A minibinder against the transcriptional regulator MntR

A loop tyrosine of MntR lies against a helix of this minibinder, offering both an aromatic face and a hydroxyl group. Elsewhere in the site are a basic patch of lysines and arginine, and a helix bearing leucine and serines.

Target sequence: MTATRTEQYIETIYEIVKKKGYARVKDVSQVLEVGLSAVSEMFKKLDEEGYVNYEKYGGVTLTDNGEKLAIKLSEKHRTLREFLIILGIDEKMADDEACEIEHVVKRETMDRLTKFVDFIHRHENPLWLERFKEYYETGKLDECPRTIKKRKDTKH

Starting binder, 93 residues: PSEPERAARRRAIEASRLAEEALRSDEAEGIRLILQAVDLIDEAEEEVAREYGITDYEAAKYLDELYPGEFGYFNPLLQQFYDELIELERQRQ

Here is the predicted structure of the unmutated complex.
Amino acid sequence: MTATRTEQYIETIYEIVKKKGYARVKDVSQVLEVGLSAVSEMFKKLDEEGYVNYEKYGGVTLTDNGEKLAIKLSEKHRTLREFLIILGIDEKMADDEACEIEHVVKRETMDRLTKFVDFIHRHENPLWLERFKEYYETGKLDECPRTIKKRKDTKH
Amino acid sequence: PSEPERAARRRAIEASRLAEEALRSDEAEGIRLILQAVDLIDEAEEEVAREYGITDYEAAKYLDELYPGEFGYFNPLLQQFYDELIELERQRQ
């Protein structure tokens, strides 16, 4: 089982536990669209690897290590989702694609994406982003108004 | 007990009956019966959870305390089912 597969299960279990208090084999099978036997086998592997606890009433919850991984994945998801929205992707598509991308993006890339998203949010609606949106729509790129204005001020 | 608890118990009784029948059935029919039994237990928990505004886990705990051993949480037939299903799928690989 690849690291991406483990991460998909952990993230799914985390979300189910928030709603239902535990994650049953059937719950995970429905969300991931995989067979009950595959989920049951994966639960055994996750337990052996220290990510889940079997609960008294037939489901699993996350261990501290499982929860830490789930939270980390949730943060990656949020950053990737916001990045895609900044590019102009609608919220639903951005959410779906962030779920697929988050399992393959490595730490160095995530660090840069996190800082980029933070930078954009702190500078609320920067002019260059509006120019990018126009470029996407039209294929045309006009002179940056801020650059033009700065040159005139310099002649003083 | 009130009607939600009695309805949940009726589902658990039927689930146990299906699980026992599954052991006497061929492979394909047994799997079908066990899946049906699991659905009944899940439905019982979900209805009680919804009625009292609690999580499915809390409903499972409540029902087990009210009707000990009847909801398949420690039901050896259901555990045997999962073990058999895993083995059958391995053999088909």
């Amino acid at each position: 089982m690849t690291a991406t597969r483990t991460e998909q299960y952990i993230e799914t279990i985390y979300e189910i536990v928030k709603k239902k208090g535990y994650a049953r084999v059937k719950d995970v099978s429905q969300v991931l669209e995989v067979g009950l036997s595959a989920v049951s086998e994966m639960f055994k592997k996750l337990d052996e690897e220290g990510y889940v606890n079997y609960e008294k009433y037939g489901g699993v919850t996350l261990t501290d290590n499982g929860e830490k991984l789930a939270i980390k994945l949730s943060e990656k998801h949020r950053t990737l989702r916001e990045f895609l929205i900044i590019l102009g992707i609608d919220e639903k598509m951005a959410d779906d694609e962030a779920c697929e991308i988050e399992h393959v993006v490595k730490r160095e890339t995530m660090d840069r994406l996190t800082k980029f998203v933070d930078f954009i949010h702190r500078h609320e609606n920067p002019l260059w982003l509006e120019r990018f949106k126009e470029y996407y729509e039209t294929g045309k790129l006009d002179e940056c108004p801020r650059t033009i204005k700065k040159r005139k001020d310099t002649k003083h | 007990p009130s009607e939600p608890e009695r309805a949940a118990r009726r589902r658990a009784i039927e689930a146990s009956r299906l699980a026992e029948e599954a052991l006497r059935s061929d492979e394909a029919e047994g799997i079908r019966l066990i899946l049906q039994a699991v659905d009944l237990i899940d439905e019982a928990e979900e209805e009680v959870a919804r009625e009292y505004g609690i999580t499915d886990y809390e409903a499972a705990k409540y029902l087990d305390e009210l009707y000990p051993g009847e909801f398949g949480y420690f039901n050896p037939l259901l555990q045997q089912f999962y073990d058999e299903l895993i083995e059958l799928e391995r053999q088909r690989q």

All structures here are predicted, and every gain or loss in binding is a computational model's judgment rather than a measurement. Target residues are labelled as such; all others belong to the binder.

Initially, D39, D42, E45 and E46 on the binder's second helix face target R24 and K26. The third helix rests against target K20 and Y57, while the fourth reaches target L36, S37, S40 and E41.

The first candidate combines E43→Q, E65→R and Q79→F, at positions with no lasting target contact. Predicted binding is improved. F79 lies against target Y54 and G58, and D64 gains a salt bridge to target K56 and a hydrogen bond to target Y57. Burial of the new ring may help, although its effect is not isolated. All three changes enter the running best.

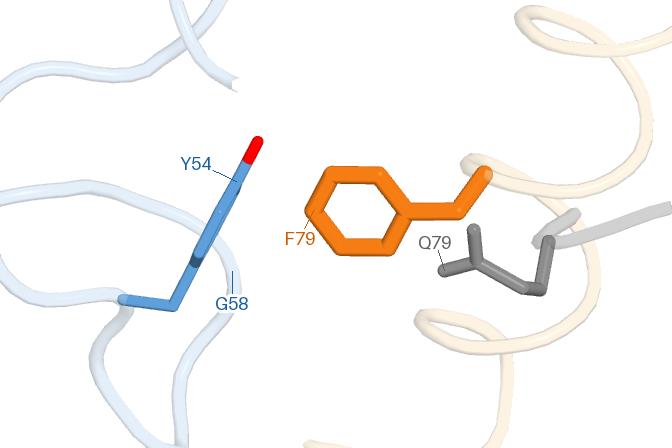
Q79→F beside target Y54 and G58, with the old side chain gray, the new one orange and target residues blue. Dashes in these pictures mark polar contacts in a single prediction; the discussion ignores those that don't recur across predictions.

The next candidate pairs I31→V with Y57→Q. I31 has no steady partner, whereas binder Y57 nestles among target G21, Y22, E55 and Y57, hydrogen-bonding to target E55 and, backbone to backbone, target K20. The modelled interface deteriorates sharply. No reliable placement emerges, plausibly because glutamine cannot replace the ring's broad surface.

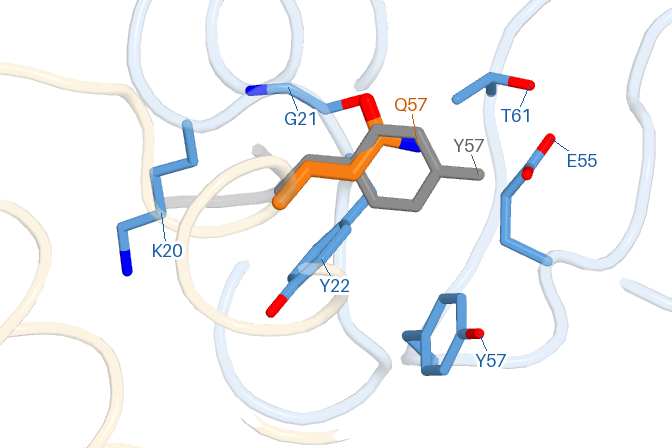
Y57→Q among target K20, G21, Y22, E55, Y57 and T61.

D56→E and R90→K both preserve charge. D56 touches target K20 and shares a backbone hydrogen bond with it, while R90 forms a salt bridge with target E41. Predicted binding is reduced. E56 keeps its predecessor's contacts, but K90 only grazes target E41, suggesting that lysine substitutes poorly for the longer arginine.

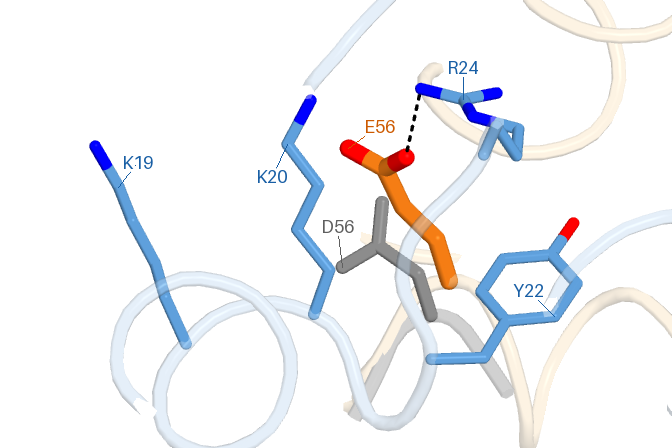
D56→E near target K19, K20, Y22 and R24.

E45→M replaces a glutamate that hydrogen-bonds to target Y22 and pairs with target R24, while D56→N alters the neighbour of target K20. By the model, this candidate is far less likely to bind. Its position on MntR is uncertain; removing negative charge beside the basic patch is a possible cause.

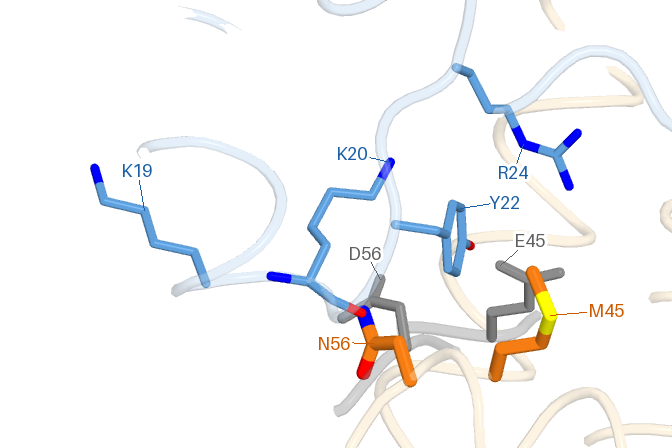
D56→N and E45→M with target K19, K20, Y22 and R24.

L35→K, N75→Q and L85→Y come together. L35 rests on target L36, N75 touches target Y57 and hydrogen-bonds to the backbone of target K56, and L85 brushes target S37. The set is predicted to be very harmful. Without a dependable structure, charge at a nonpolar contact and a disturbed hydrogen bond remain only possible explanations.

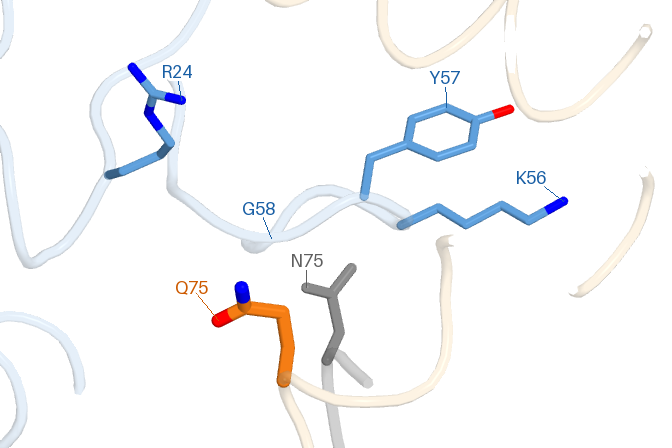
N75→Q beside target R24, K56, Y57 and G58.

E45→L changes the partner of target Y22 and R24, while A60→D and N75→H change residues lying against target Y57. Predicted binding is greatly reduced, and the model cannot settle on an arrangement. Leucine cannot form the salt bridge, and aspartate probably sits poorly against an aromatic ring.

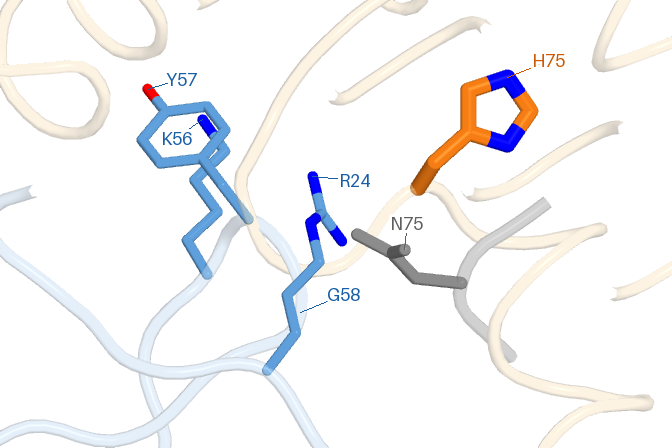
N75→H, overlaid on the running best's pose, with target R24, K56, Y57 and G58.

L35→R and D83→T replace, respectively, a contact with target L36 and a salt bridge to target K44. The modelled interface deteriorates markedly. Neither new residue holds a contact, and the binder shifts, parting F79 from target Y54. Both original side chains may help hold it in register.

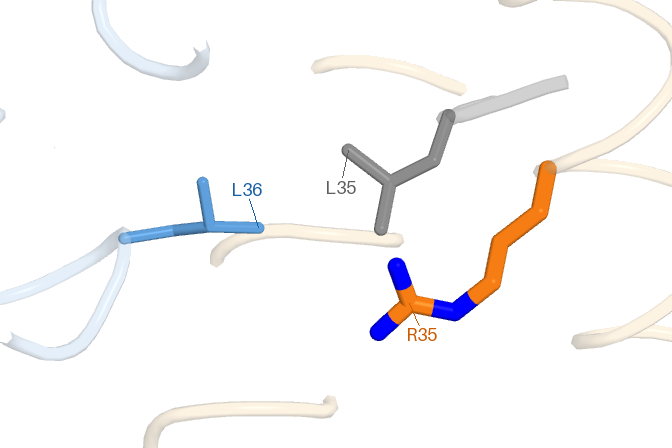
L35→R beside target L36.

Another candidate carries L35→V, E45→Y and D64→G, at positions touching target L36, target Y22 and R24, and target K56 and Y57, respectively. Predicted binding falls steeply. The binder moves, V35 loses contact, and Y45 and G64 merely skim the surface. Lost salt bridges probably contribute, and glycine may loosen the third helix.

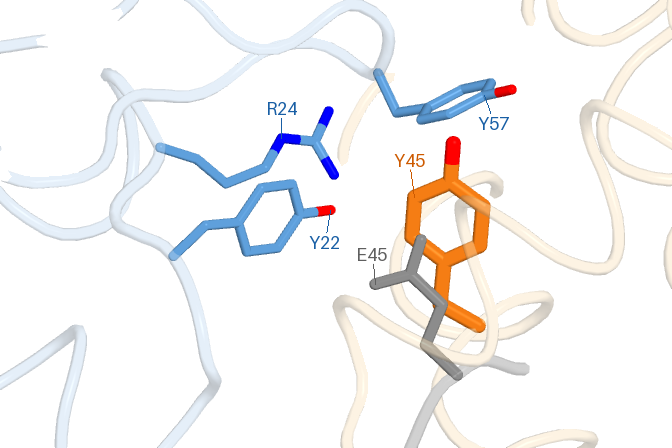
E45→Y with target Y22, R24 and Y57.

Y52→K alters a residue without a steady target partner, and D56→P alters the one bonded to the backbone of target K20. The pair is predicted to be helpful. P56 gives up that hydrogen bond but still touches the lysine. New contacts join I31 to target L36, L35 to target K26, and D42 to target K20, although T55 loses its contacts and D64 its hydrogen bond. Proline may steady the start of the third helix, but K52 could also contribute. Both changes join the running best.

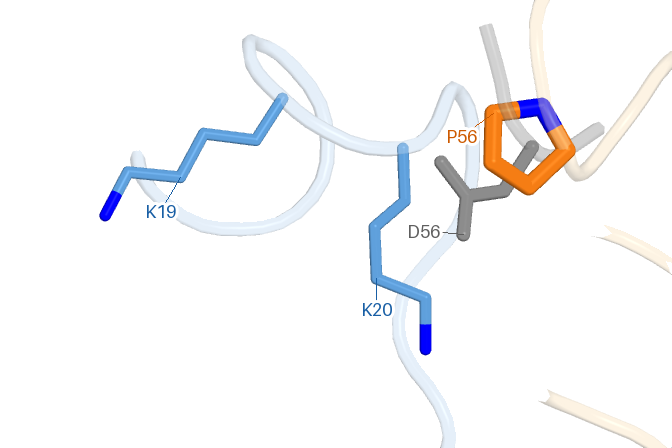
D56→P beside target K19 and K20.

E45→R reverses the charge facing target R24. It comes with N75→K, beside target Y57, and I86→V, against target S37, S40 and E41. The model finds binding much less likely. R45 pairs with target E55 but sits close to the positive target R24, V86 no longer reaches target S40, and I31 and L35 lose their contacts. Repulsion and poorer packing may outweigh the gains.

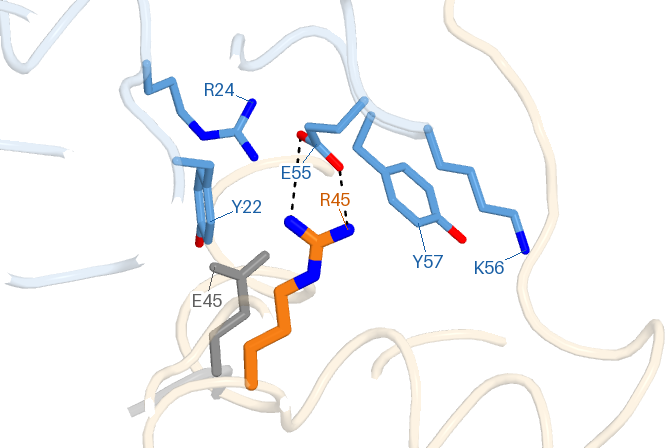
E45→R among target Y22, R24, E55, K56 and Y57.

E45→L and D83→M replace the acids paired with target R24 and K44, while A60→F enlarges a residue against target Y57. Predicted binding is strongly reduced. No trustworthy complex results; lost charge pairing and crowding of the target tyrosine are both plausible causes.

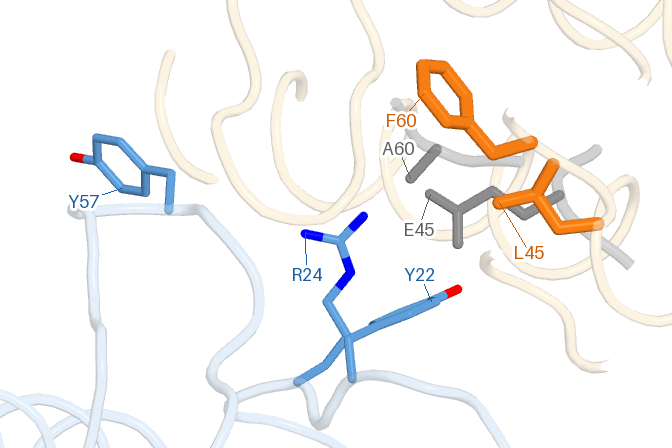
E45→L and A60→F with target Y22, R24 and Y57.

D42→L is coupled with N75→Q, next to target Y57. D42 forms salt bridges with target K20, R24 and K26, though it also lies near the acidic target D27. The changes are predicted to be highly harmful, leaving the binder's placement unresolved. Attraction to the basic patch probably matters more than relief from a nearby like charge.

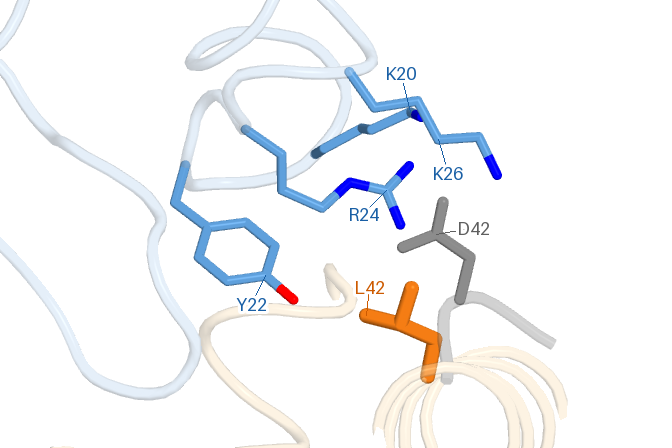
D42→L among target K20, Y22, R24 and K26.

Y57→M replaces the binder tyrosine, which now also touches target T61, and I86→Y enlarges the residue against target S37, S40 and E41. The modelled interface deteriorates substantially. M57 keeps the backbone bond but loses the hydrogen bond to target E55 and contact with target Y57 and T61. Y86 leaves target S40, and R90 loses its salt bridge, so poorer fit at either site could be responsible.

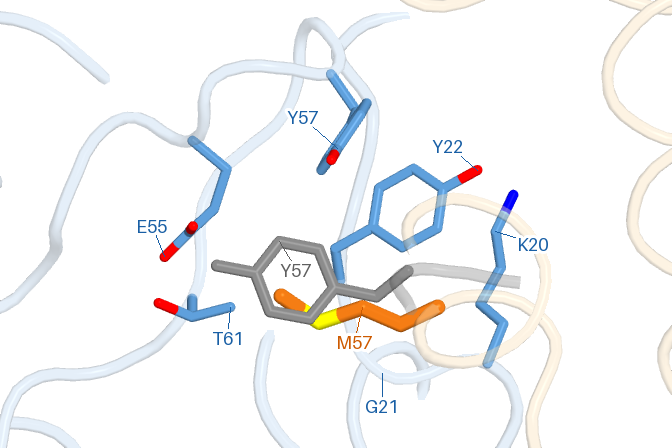
Y57→M among target K20, G21, Y22, E55, Y57 and T61.

L35→F, N75→D and D83→M alter contacts with target K26 and L36, target Y57, and target K44, respectively. This candidate is far less likely to bind, by the model, and has no clear docking position. The bulk of phenylalanine or the missing acid at 83 may be to blame.

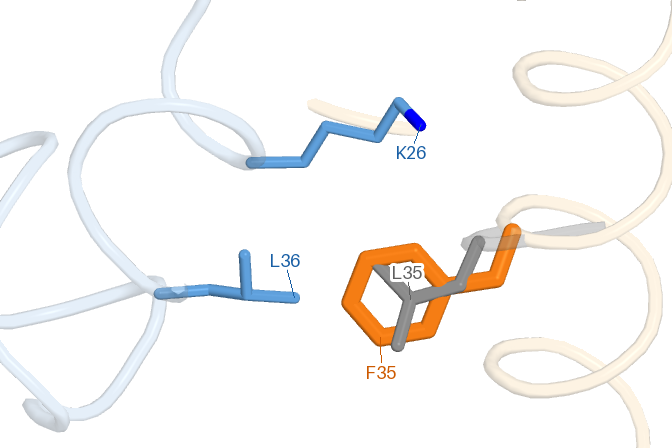
L35→F beside target K26 and L36.

Y57→L and N75→Q change neighbours of target Y57, while Y82→K replaces a ring lying on target V25, L36 and S40. Predicted binding drops heavily. The model offers no firm arrangement, perhaps because aromatic packing is removed from two helices at once.

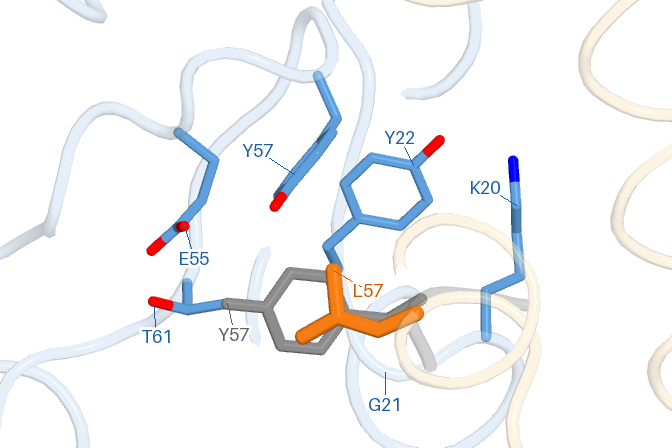
Y57→L, overlaid on the running best's pose, with target K20, G21, Y22, E55, Y57 and T61.

I34→Y enlarges a residue that just reaches target L36, and P56→Q replaces the proline against target K20. Together they are predicted to be very harmful. Q56 restores the backbone hydrogen bond, yet Y34 finds no stable partner, I31 leaves target L36, and D42 loses its bridge to target K26. The restored bond apparently cannot offset these losses.

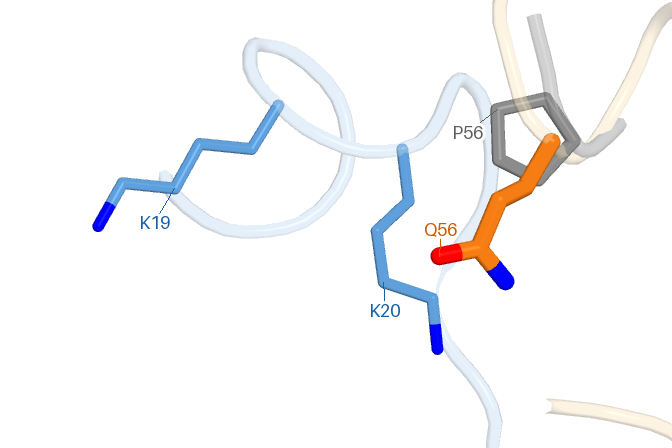
P56→Q beside target K19 and K20.

D39→L replaces an acid paired with target K26, and L78→F enlarges a residue lightly touching target R24 and G58. Predicted binding is much reduced. The complex is too uncertain to interpret, though a lost salt bridge or crowding could account for it.

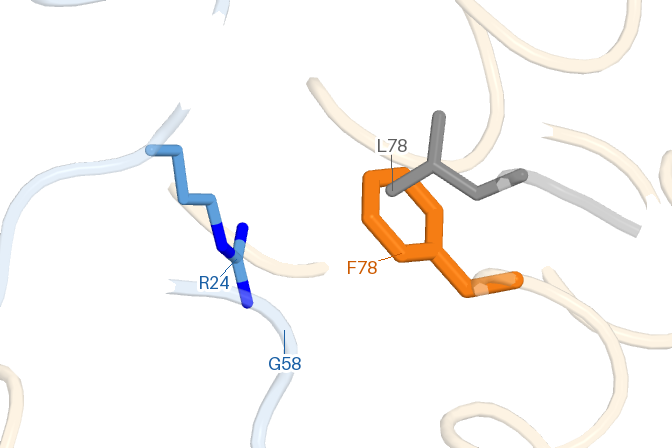
L78→F beside target R24 and G58.

The best design overall carries E43→Q, Y52→K, D56→P, E65→R and Q79→F. Its interface is confidently modelled, and its predicted binding is greatly improved over the start.

Final sequence: PSEPERAARRRAIEASRLAEEALRSDEAEGIRLILQAVDLIDQAEEEVAREKGITPYEAAKYLDRLYPGEFGYFNPLLFQFYDELIELERQRQ

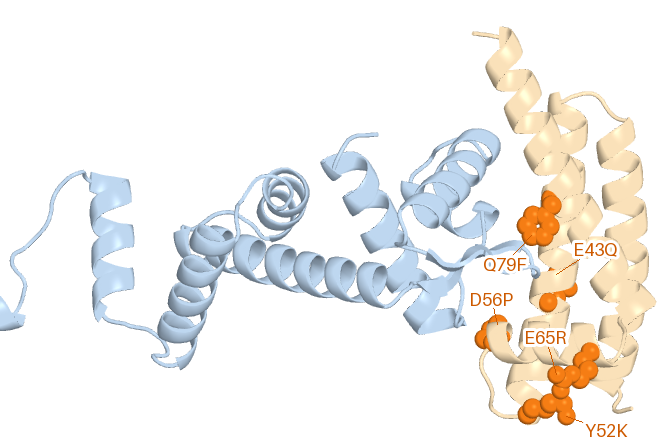
The final complex, with the target pale blue, the binder pale orange and side chains that differ from the start as orange spheres.

The predictions favor acids at binder positions 39, 42 and 45, facing the patch of target K20, R24 and K26, with further salt bridges from D64, D83 and R90 to target K56, K44 and E41, respectively. They favor tyrosine at 57 for packing and hydrogen bonding, proline just before it, and aromatic rings at 79 and 82. Compact A60 and N75 suit target Y57, while aliphatic L35 and I86 suit the target helix that includes L36 and S40.

Because every candidate combines changes, these preferences are inferences. They argue against removing or reversing the interface acids, replacing binder Y57 with a nonaromatic residue, putting positive charge at 35, and adding bulk or charge at 60 and 75.